The target was a peptidase inhibitor family I36 protein from Streptomyces, modelled with the sequence: MGALSAGAGVAPPQAVAGPRLGDCAAGELCLWPDARFRGERREYALREVSIGSCKRLPGHAGAESFANRTGRPVTVYESAECAETREFHTHPSGSWTPEGAYRVRAFKVWER

The starting binder was a nanobody of 120 residues: DVQLVESGGGLVQAGGSLRLSCAASGFTKSDYYMYWGRQAPGKGREWVSGIKWEDGRTAYASSVKGRFTISRDNAKNTLYLQMNNLKPEDTALYYCARLDFRGRYVLLYWGQGTQVTVSS

The two are predicted to dock like this:
């Protein structure tokens, strides 16, 4: 939920105009490289991740904002290896974090 | 012990304005994040706008950006949502929510909601 403002007078034609920003659908974890849900959004549907397994974000950029709509708790990590020797916090479903305290590089989704 | 109480909803014609309030009480942490969500009939819950309480940084869902303004009054522990140029699609039960950090967990609290109905 959360969506980009519709662009004035422009519908994307059949061509992909670039990734949509700001949206996060029910059942997804959404992460943005910049604060306040800006930049190219990455989304992970619950079915695409193994419960309890560390999922690294691709590249080096990480995420500074994120929304957990998966229906499950999500731990976000500063460590790309989900190491608990760096910062991490567990966020409930329904939470939207426009500016995390650290750059997120990996996450885990939990059953409960 | 903790409470979030929304008010200010009502019936308004399209193009009109409403200001929602969310009074917070019983909370002791100062480092937290608050937001408004909404739920229209037959739809899932949607995030609308949020504010980081400590520094006042804001964010908006694209469907409301430019029309809604989130703000706060620290002295009253009250969150506001100014809604302008309302559309029938804005009809929903509006909730405020608060995220508190407790160790390694984030706790989420919700209010009861206030109904906003926009007639065409």

The site comprised the target's strand segments Phe88 to His91 and Gly94 to Thr97, together with loop residues including Arg36, Phe37, Glu87, Pro92, Pro98 and Glu99. Numbering is sequential along each chain and follows no antibody scheme. Every structure and outcome described here was computed, and none was measured.

The first mutant, Ala59→Val, enlarged a CDR2 residue that rested against target Arg36. Predicted affinity fell sharply, and the nanobody could no longer be placed reliably. There was probably little room for a branched side chain here.

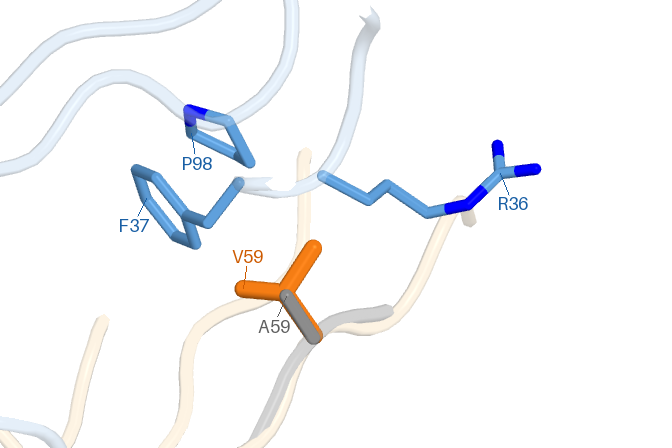
Ala59→Val overlaid on the earlier pose, with the old side chain in gray, the new one in orange, and target Arg36, Phe37 and Pro98 in blue. The close-ups each come from a single predicted structure, whose polar contacts are dashed; only those that persist from model to model count as bonds in the text.

Arg104→Lys altered a CDR3 residue that formed a salt bridge with target Glu87, lay against Phe88 while hydrogen bonding to its backbone, and paired backbone to backbone with Thr90. Predicted binding was much weaker, with no dependable pose. Positive charge alone seemed insufficient, perhaps because lysine lacks the reach and multiple hydrogen bonding directions of the flat guanidinium group.

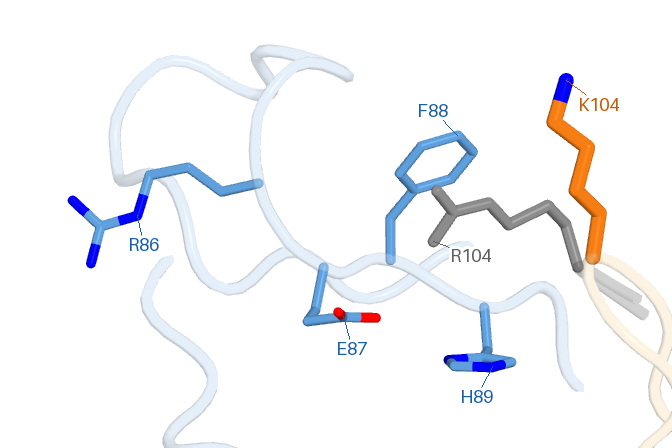
Arg104→Lys overlaid on the earlier pose, beside target Glu87, Phe88 and His89.

Arg104→Ser put a small, neutral residue in place of the same link to target Glu87 and Phe88. The calculation strongly disfavored it and left the complex undefined. Serine could in principle keep the backbone pairing, which suggested that the arginine side chain itself was needed.

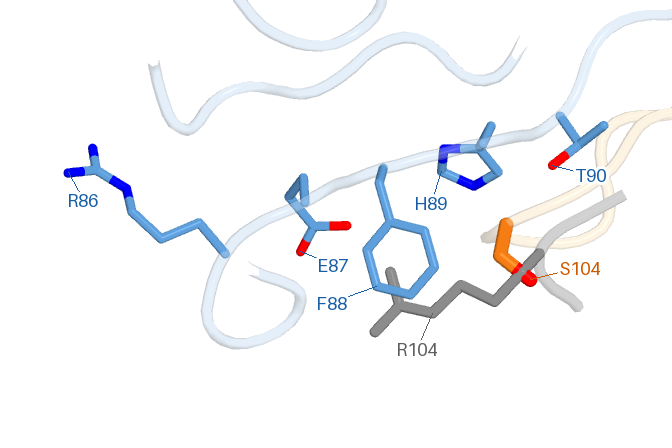
Arg104→Ser overlaid on the earlier pose, beside target Glu87, Phe88 and Thr90.

In Arg57→Lys + Gly103→Asp, the original CDR2 arginine packed against target Glu99 and formed a salt bridge with it, despite lying near the like charge of target Arg36. The CDR3 glycine only grazed target His89. The modelled interaction got weaker. The nanobody adopted a different pose in which neither new residue held a steady contact, and the effects of the two could not be separated.

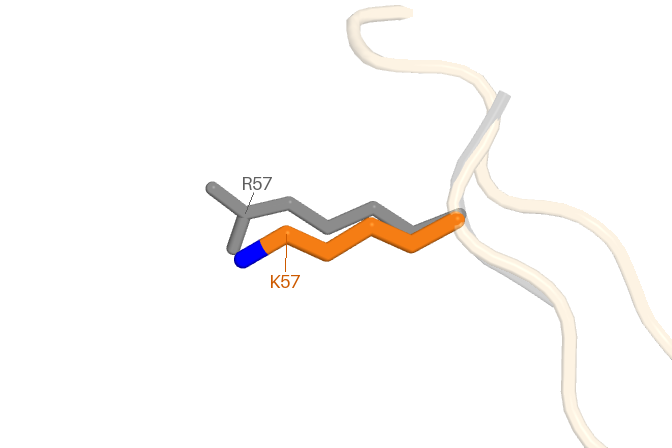
Arg57→Lys with the old binder overlaid on the new pose, and no target residue near enough to draw.

Val106→His changed a CDR3 residue that shared a backbone hydrogen bond with target Thr90 and packed against Thr90, His91 and Pro92. It was predicted to impair binding severely, and no convincing pose emerged. A larger, polar ring may have fitted poorly where the two backbones met.

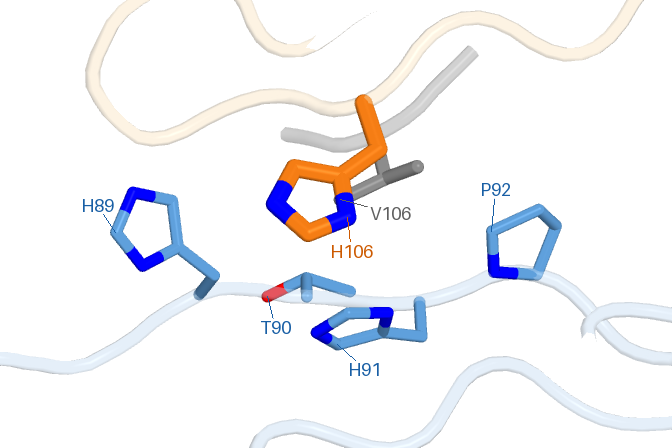
Val106→His overlaid on the earlier pose, beside target Thr90, His91 and Pro92.

Ser30→Asp + Arg57→Thr replaced a CDR1 serine without a steady target contact and the arginine paired with target Glu99. Predicted affinity fell steeply, and the binder's placement became uncertain. Loss of the salt bridge was a plausible cause, although the added aspartate could have contributed.

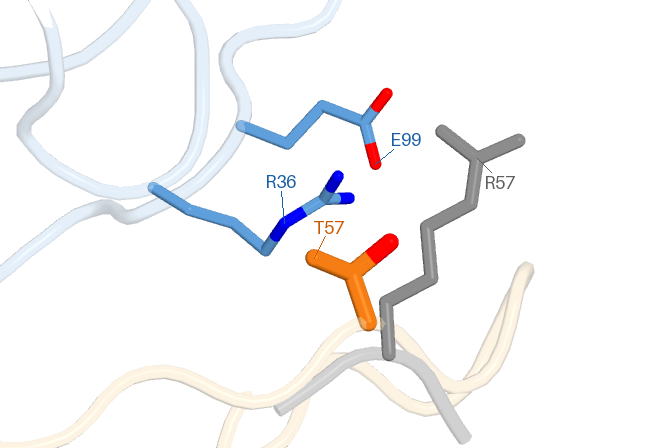
Arg57→Thr overlaid on the earlier pose, beside target Arg36 and Glu99.

Arg57→Gly removed the side chain that reached target Glu99 and changed nothing else. Predicted binding was far weaker, with no reliable arrangement of the chains. This implicated Arg57 directly, probably through its salt bridge, though glycine may also have loosened CDR2.

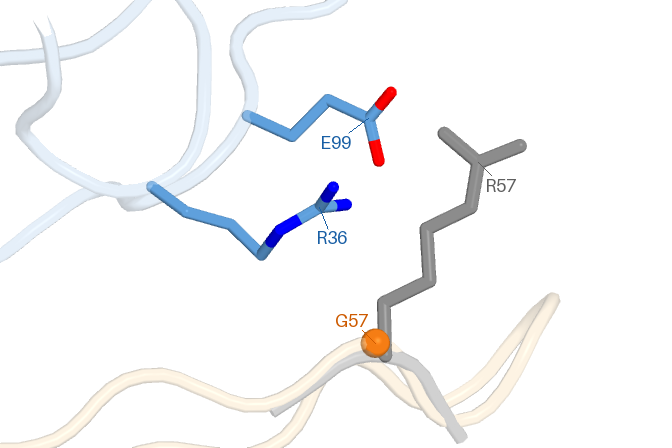
Arg57→Gly overlaid on the earlier pose, beside target Arg36 and Glu99.

Asp31→Ile exchanged a charge for a hydrophobic side chain at a CDR1 position with no lasting target contact. Predicted affinity rose, and this mutant became the running best. Ile31 made no steady contact either, but the pose shifted: binder Tyr32 now lay against target Thr97 and hydrogen bonded to the Glu99 backbone, while binder Val106 lost its packing against target Thr90. The benefit therefore appeared to be indirect, possibly a repositioning of CDR1.

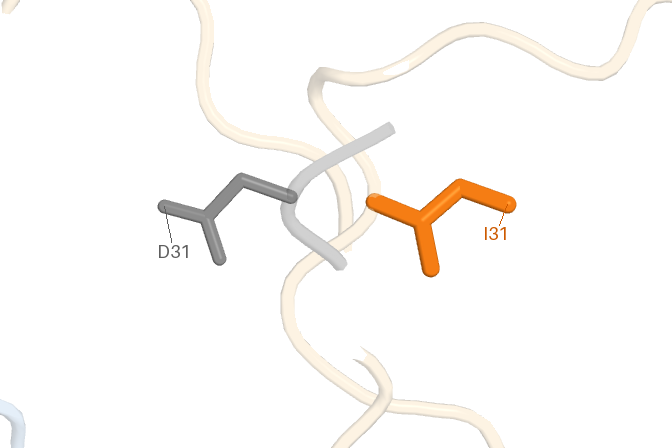
Asp31→Ile with the old binder overlaid on the new pose, and no target residue near enough to draw.

Tyr33→Arg + Leu99→Ile was made with Ile31 retained. Tyr33 in CDR1 had packed against target Pro98 and bonded to the Glu99 backbone, while Leu99 in CDR3 brushed target Ser95, Trp96 and Thr97. The modelled interaction became much weaker. Arg33 kept the hydrogen bond but not the proline contact, and Ile99 only skimmed target Trp96. In the shifted pose, binder Val106 regained its packing against target Thr90, but binder Tyr32 lost its new contacts. Removing an aromatic ring from against proline may have been costly, though neither substitution was tested alone.

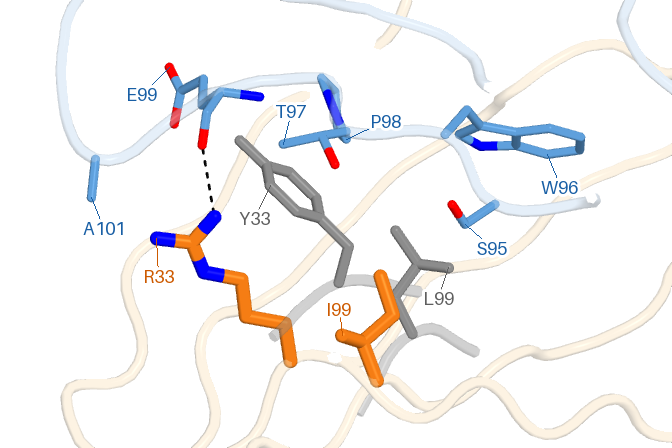
Tyr33→Arg + Leu99→Ile, with target Ser95 to Glu99 and Ala101.

Arg57→Ser + Arg104→Gly replaced the binder's salt bridge partners for target Glu99 and Glu87, respectively. The pair was heavily disfavored by the calculation. No trustworthy pose remained, consistent with the single substitutions at both positions.

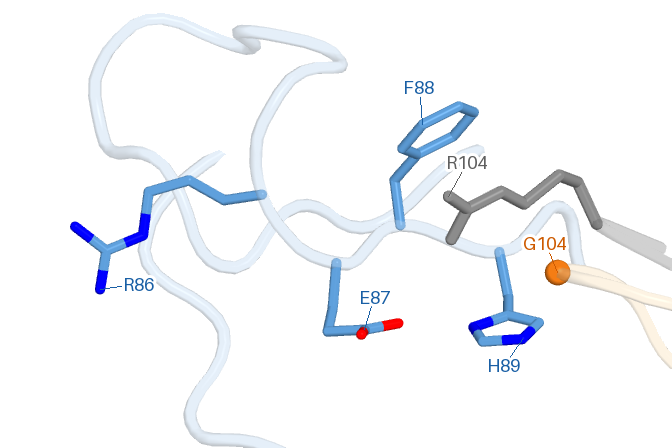
Arg104→Gly overlaid on the earlier pose, beside target Glu87, Phe88 and His89.

Lys52→Arg + Arg104→Tyr altered a CDR2 lysine in marginal contact with target Glu99, along with the arginine that engaged target Glu87, Phe88 and Thr90. Predicted affinity fell far below that of the running best, and the pose was unresolved. Tyrosine offers a flat surface but no positive charge, a likely liability here, although the part played by Arg52 was unknown.

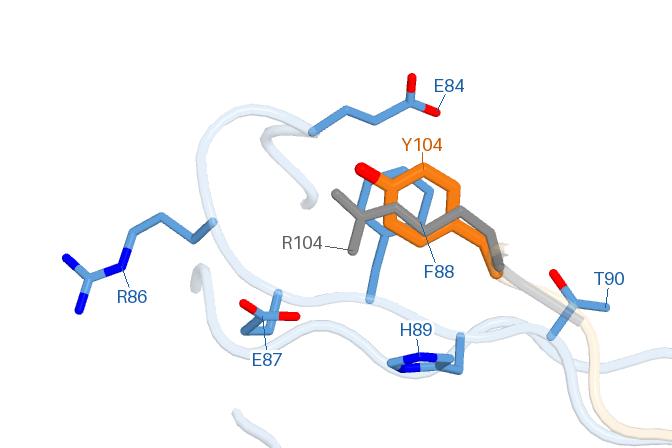
Arg104→Tyr overlaid on the earlier pose, beside target Glu87, Phe88 and Thr90.

Arg104→Asp reversed the charge facing target Glu87. It was predicted to impair binding greatly and yielded no credible complex. A short carboxylate would be expected to repel that glutamate and cover little of target Phe88.

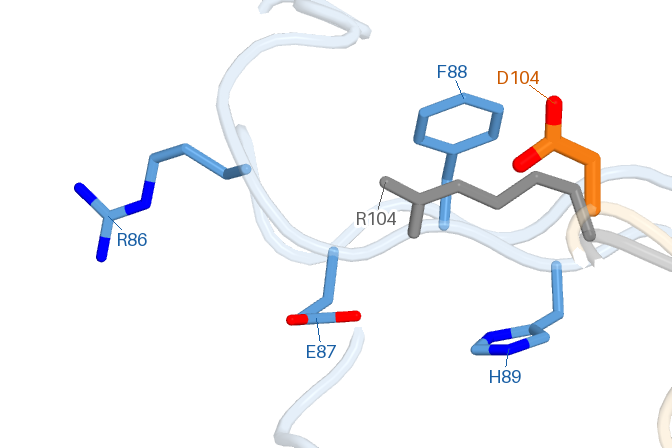
Arg104→Asp overlaid on the earlier pose, beside target Arg86, Glu87 and Phe88.

Asp100→Val changed a CDR3 residue that made no consistent contact with the target. Predicted binding was stronger, and Val100 joined Ile31 in the running best. The valine also lacked a steady partner, so the contacts did not explain the gain.

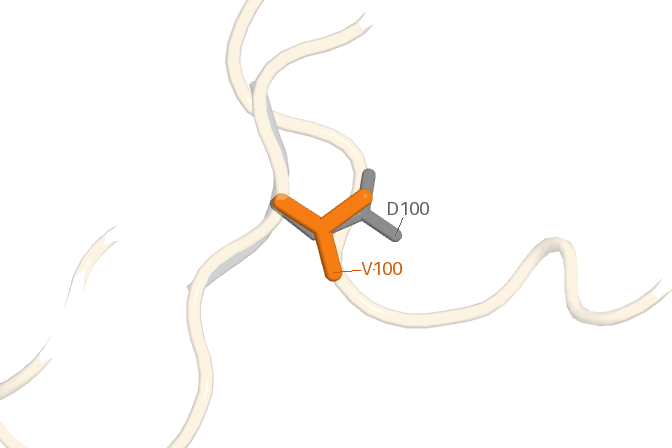
Asp100→Val, with no target residue near enough to draw.

Thr58→Glu + Val106→Leu combined a CDR2 position that lightly touched target Arg36 with the CDR3 valine that bonded to the target Thr90 backbone and rested on His91 and Pro92. The modelled interaction got stronger, and both substitutions were carried forward. Glu58 still only grazed target Arg36, while Leu106 kept the backbone bond and the packing against target His91. As the pose shifted, binder Tyr35 traded its hydrogen bond to the target Gly94 backbone for one to the Trp96 backbone and settled against Ser95. Binder Asp55 also approached the like charge of target Glu99. The gain may have come from this reseating, but could not be assigned to either substitution.

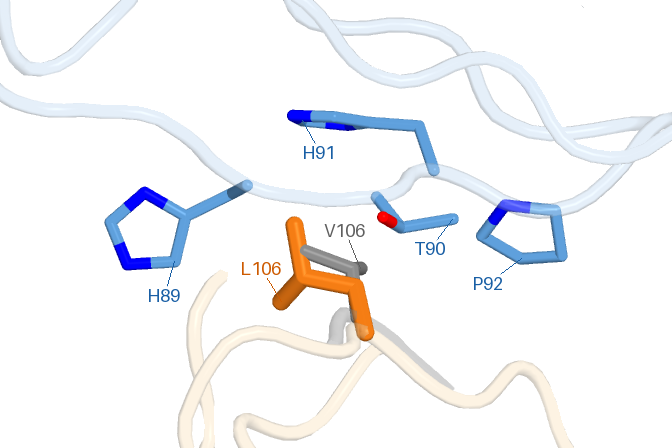
Val106→Leu, with target His89, Thr90, His91 and Pro92.

Glu58→Asp shortened the acidic side chain at the fringe of target Arg36. Predicted affinity was essentially unchanged, and the running best kept Glu58. Asp58 gained a backbone hydrogen bond with that arginine, but the length of the acid appeared to matter little.

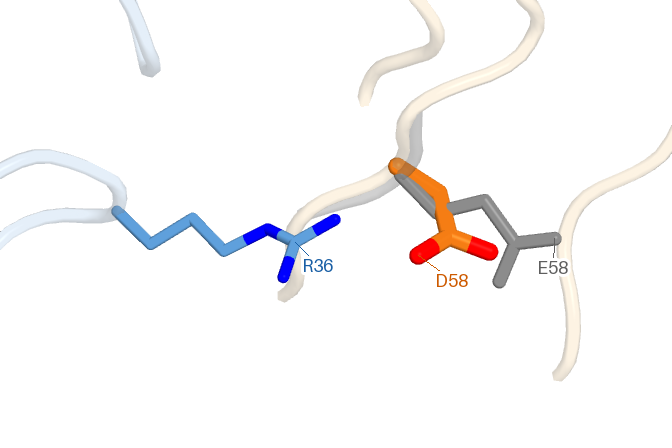
Glu58→Asp, with target Arg36.

Ala59→Arg introduced a long, charged side chain where alanine now sat against target Pro98. Predicted binding was much weaker. Arg59 formed a salt bridge with target Glu99 and packed against Pro98 and Arg36, but both it and binder Lys65 lay close to the positive charge of Arg36. The shifted pose also cost binder Tyr32 its bond to the target Glu99 backbone, and binder Tyr35 its contact with target Ser95. Together with the valine mutant, this suggested a position with little space, where repulsion added to the cost of bulk.

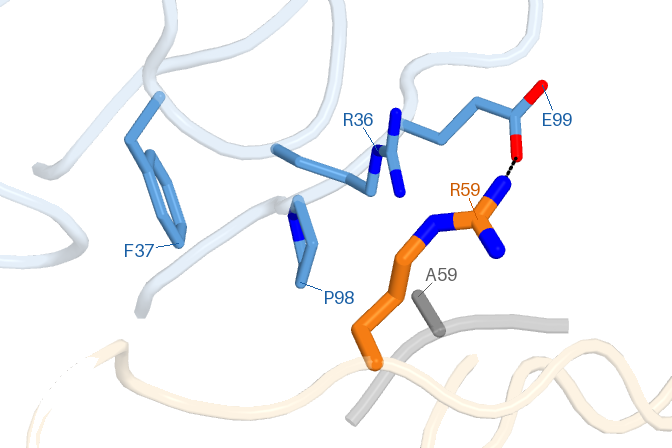
Ala59→Arg, with target Arg36, Phe37, Pro98 and Glu99.

Tyr33→Arg + Leu106→Asn replaced a tyrosine that lay on target Thr97 and Pro98 and bonded to the Glu99 backbone, and a leucine that engaged target Thr90 and His91. The calculation strongly disfavored the mutant and gave no secure pose. Both substitutions exchanged packing surface for polar groups, and either could have been responsible.

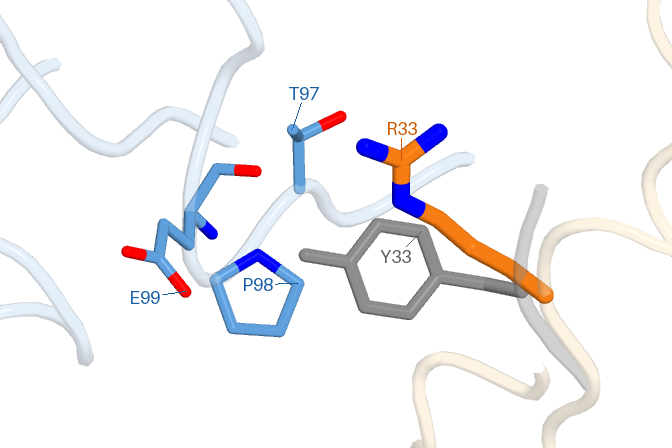
Tyr33→Arg overlaid on the earlier pose, beside target Thr97, Pro98 and Glu99.

Arg104→Asp was then made in the updated running best, where the arginine still held target Glu87, Phe88 and Thr90. Predicted affinity again fell sharply, and the binder could not be positioned with confidence. The intervening gains apparently could not offset this charge reversal.

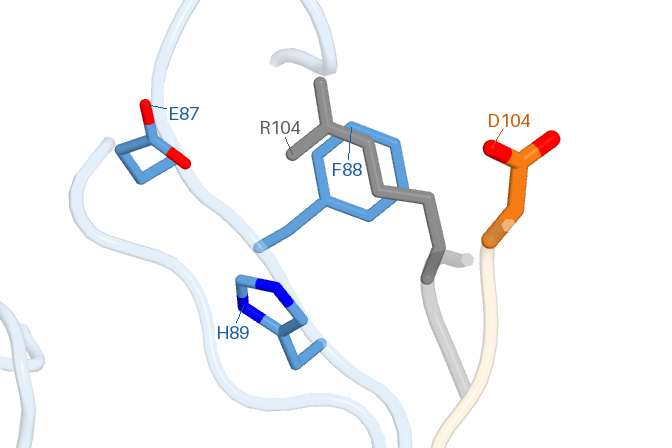
Arg104→Asp overlaid on the earlier pose, beside target Glu87, Phe88 and His89.

The best design overall carried Asp31→Ile + Thr58→Glu + Asp100→Val + Val106→Leu. Its interface was confidently modelled, and its predicted binding was far stronger than that of the starting nanobody. Its sequence was: DVQLVESGGGLVQAGGSLRLSCAASGFTKSIYYMYWGRQAPGKGREWVSGIKWEDGREAYASSVKGRFTISRDNAKNTLYLQMNNLKPEDTALYYCARLVFRGRYLLLYWGQGTQVTVSS

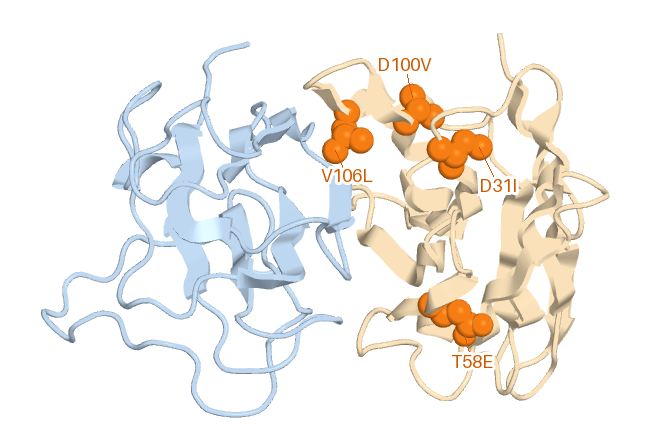
The final complex, with the target in pale blue, the binder in pale orange, and side chains that differ from the start as orange spheres.

Taken together, the predictions favored a binder with an arginine facing each of two target glutamates, Arg104 for Glu87 and Arg57 for Glu99. At position 104, even lysine did not serve. They favored an aliphatic residue, valine or leucine, at binder position 106, where CDR3 paired with the target strand at Thr90, and a small residue at binder position 59. The binder's aromatic Tyr32, Tyr33, Tyr35 and Trp47 covered the target surface from Ser95 to Pro98, although none was varied alone. Hydrophobic residues were preferred to aspartate at binder positions 31 and 100 without steady contacts of their own, and either acid was acceptable at 58. The calculation disfavored removing either arginine, enlarging Ala59 even when a salt bridge resulted, and placing histidine at 106, as well as both double mutants in which arginine replaced Tyr33.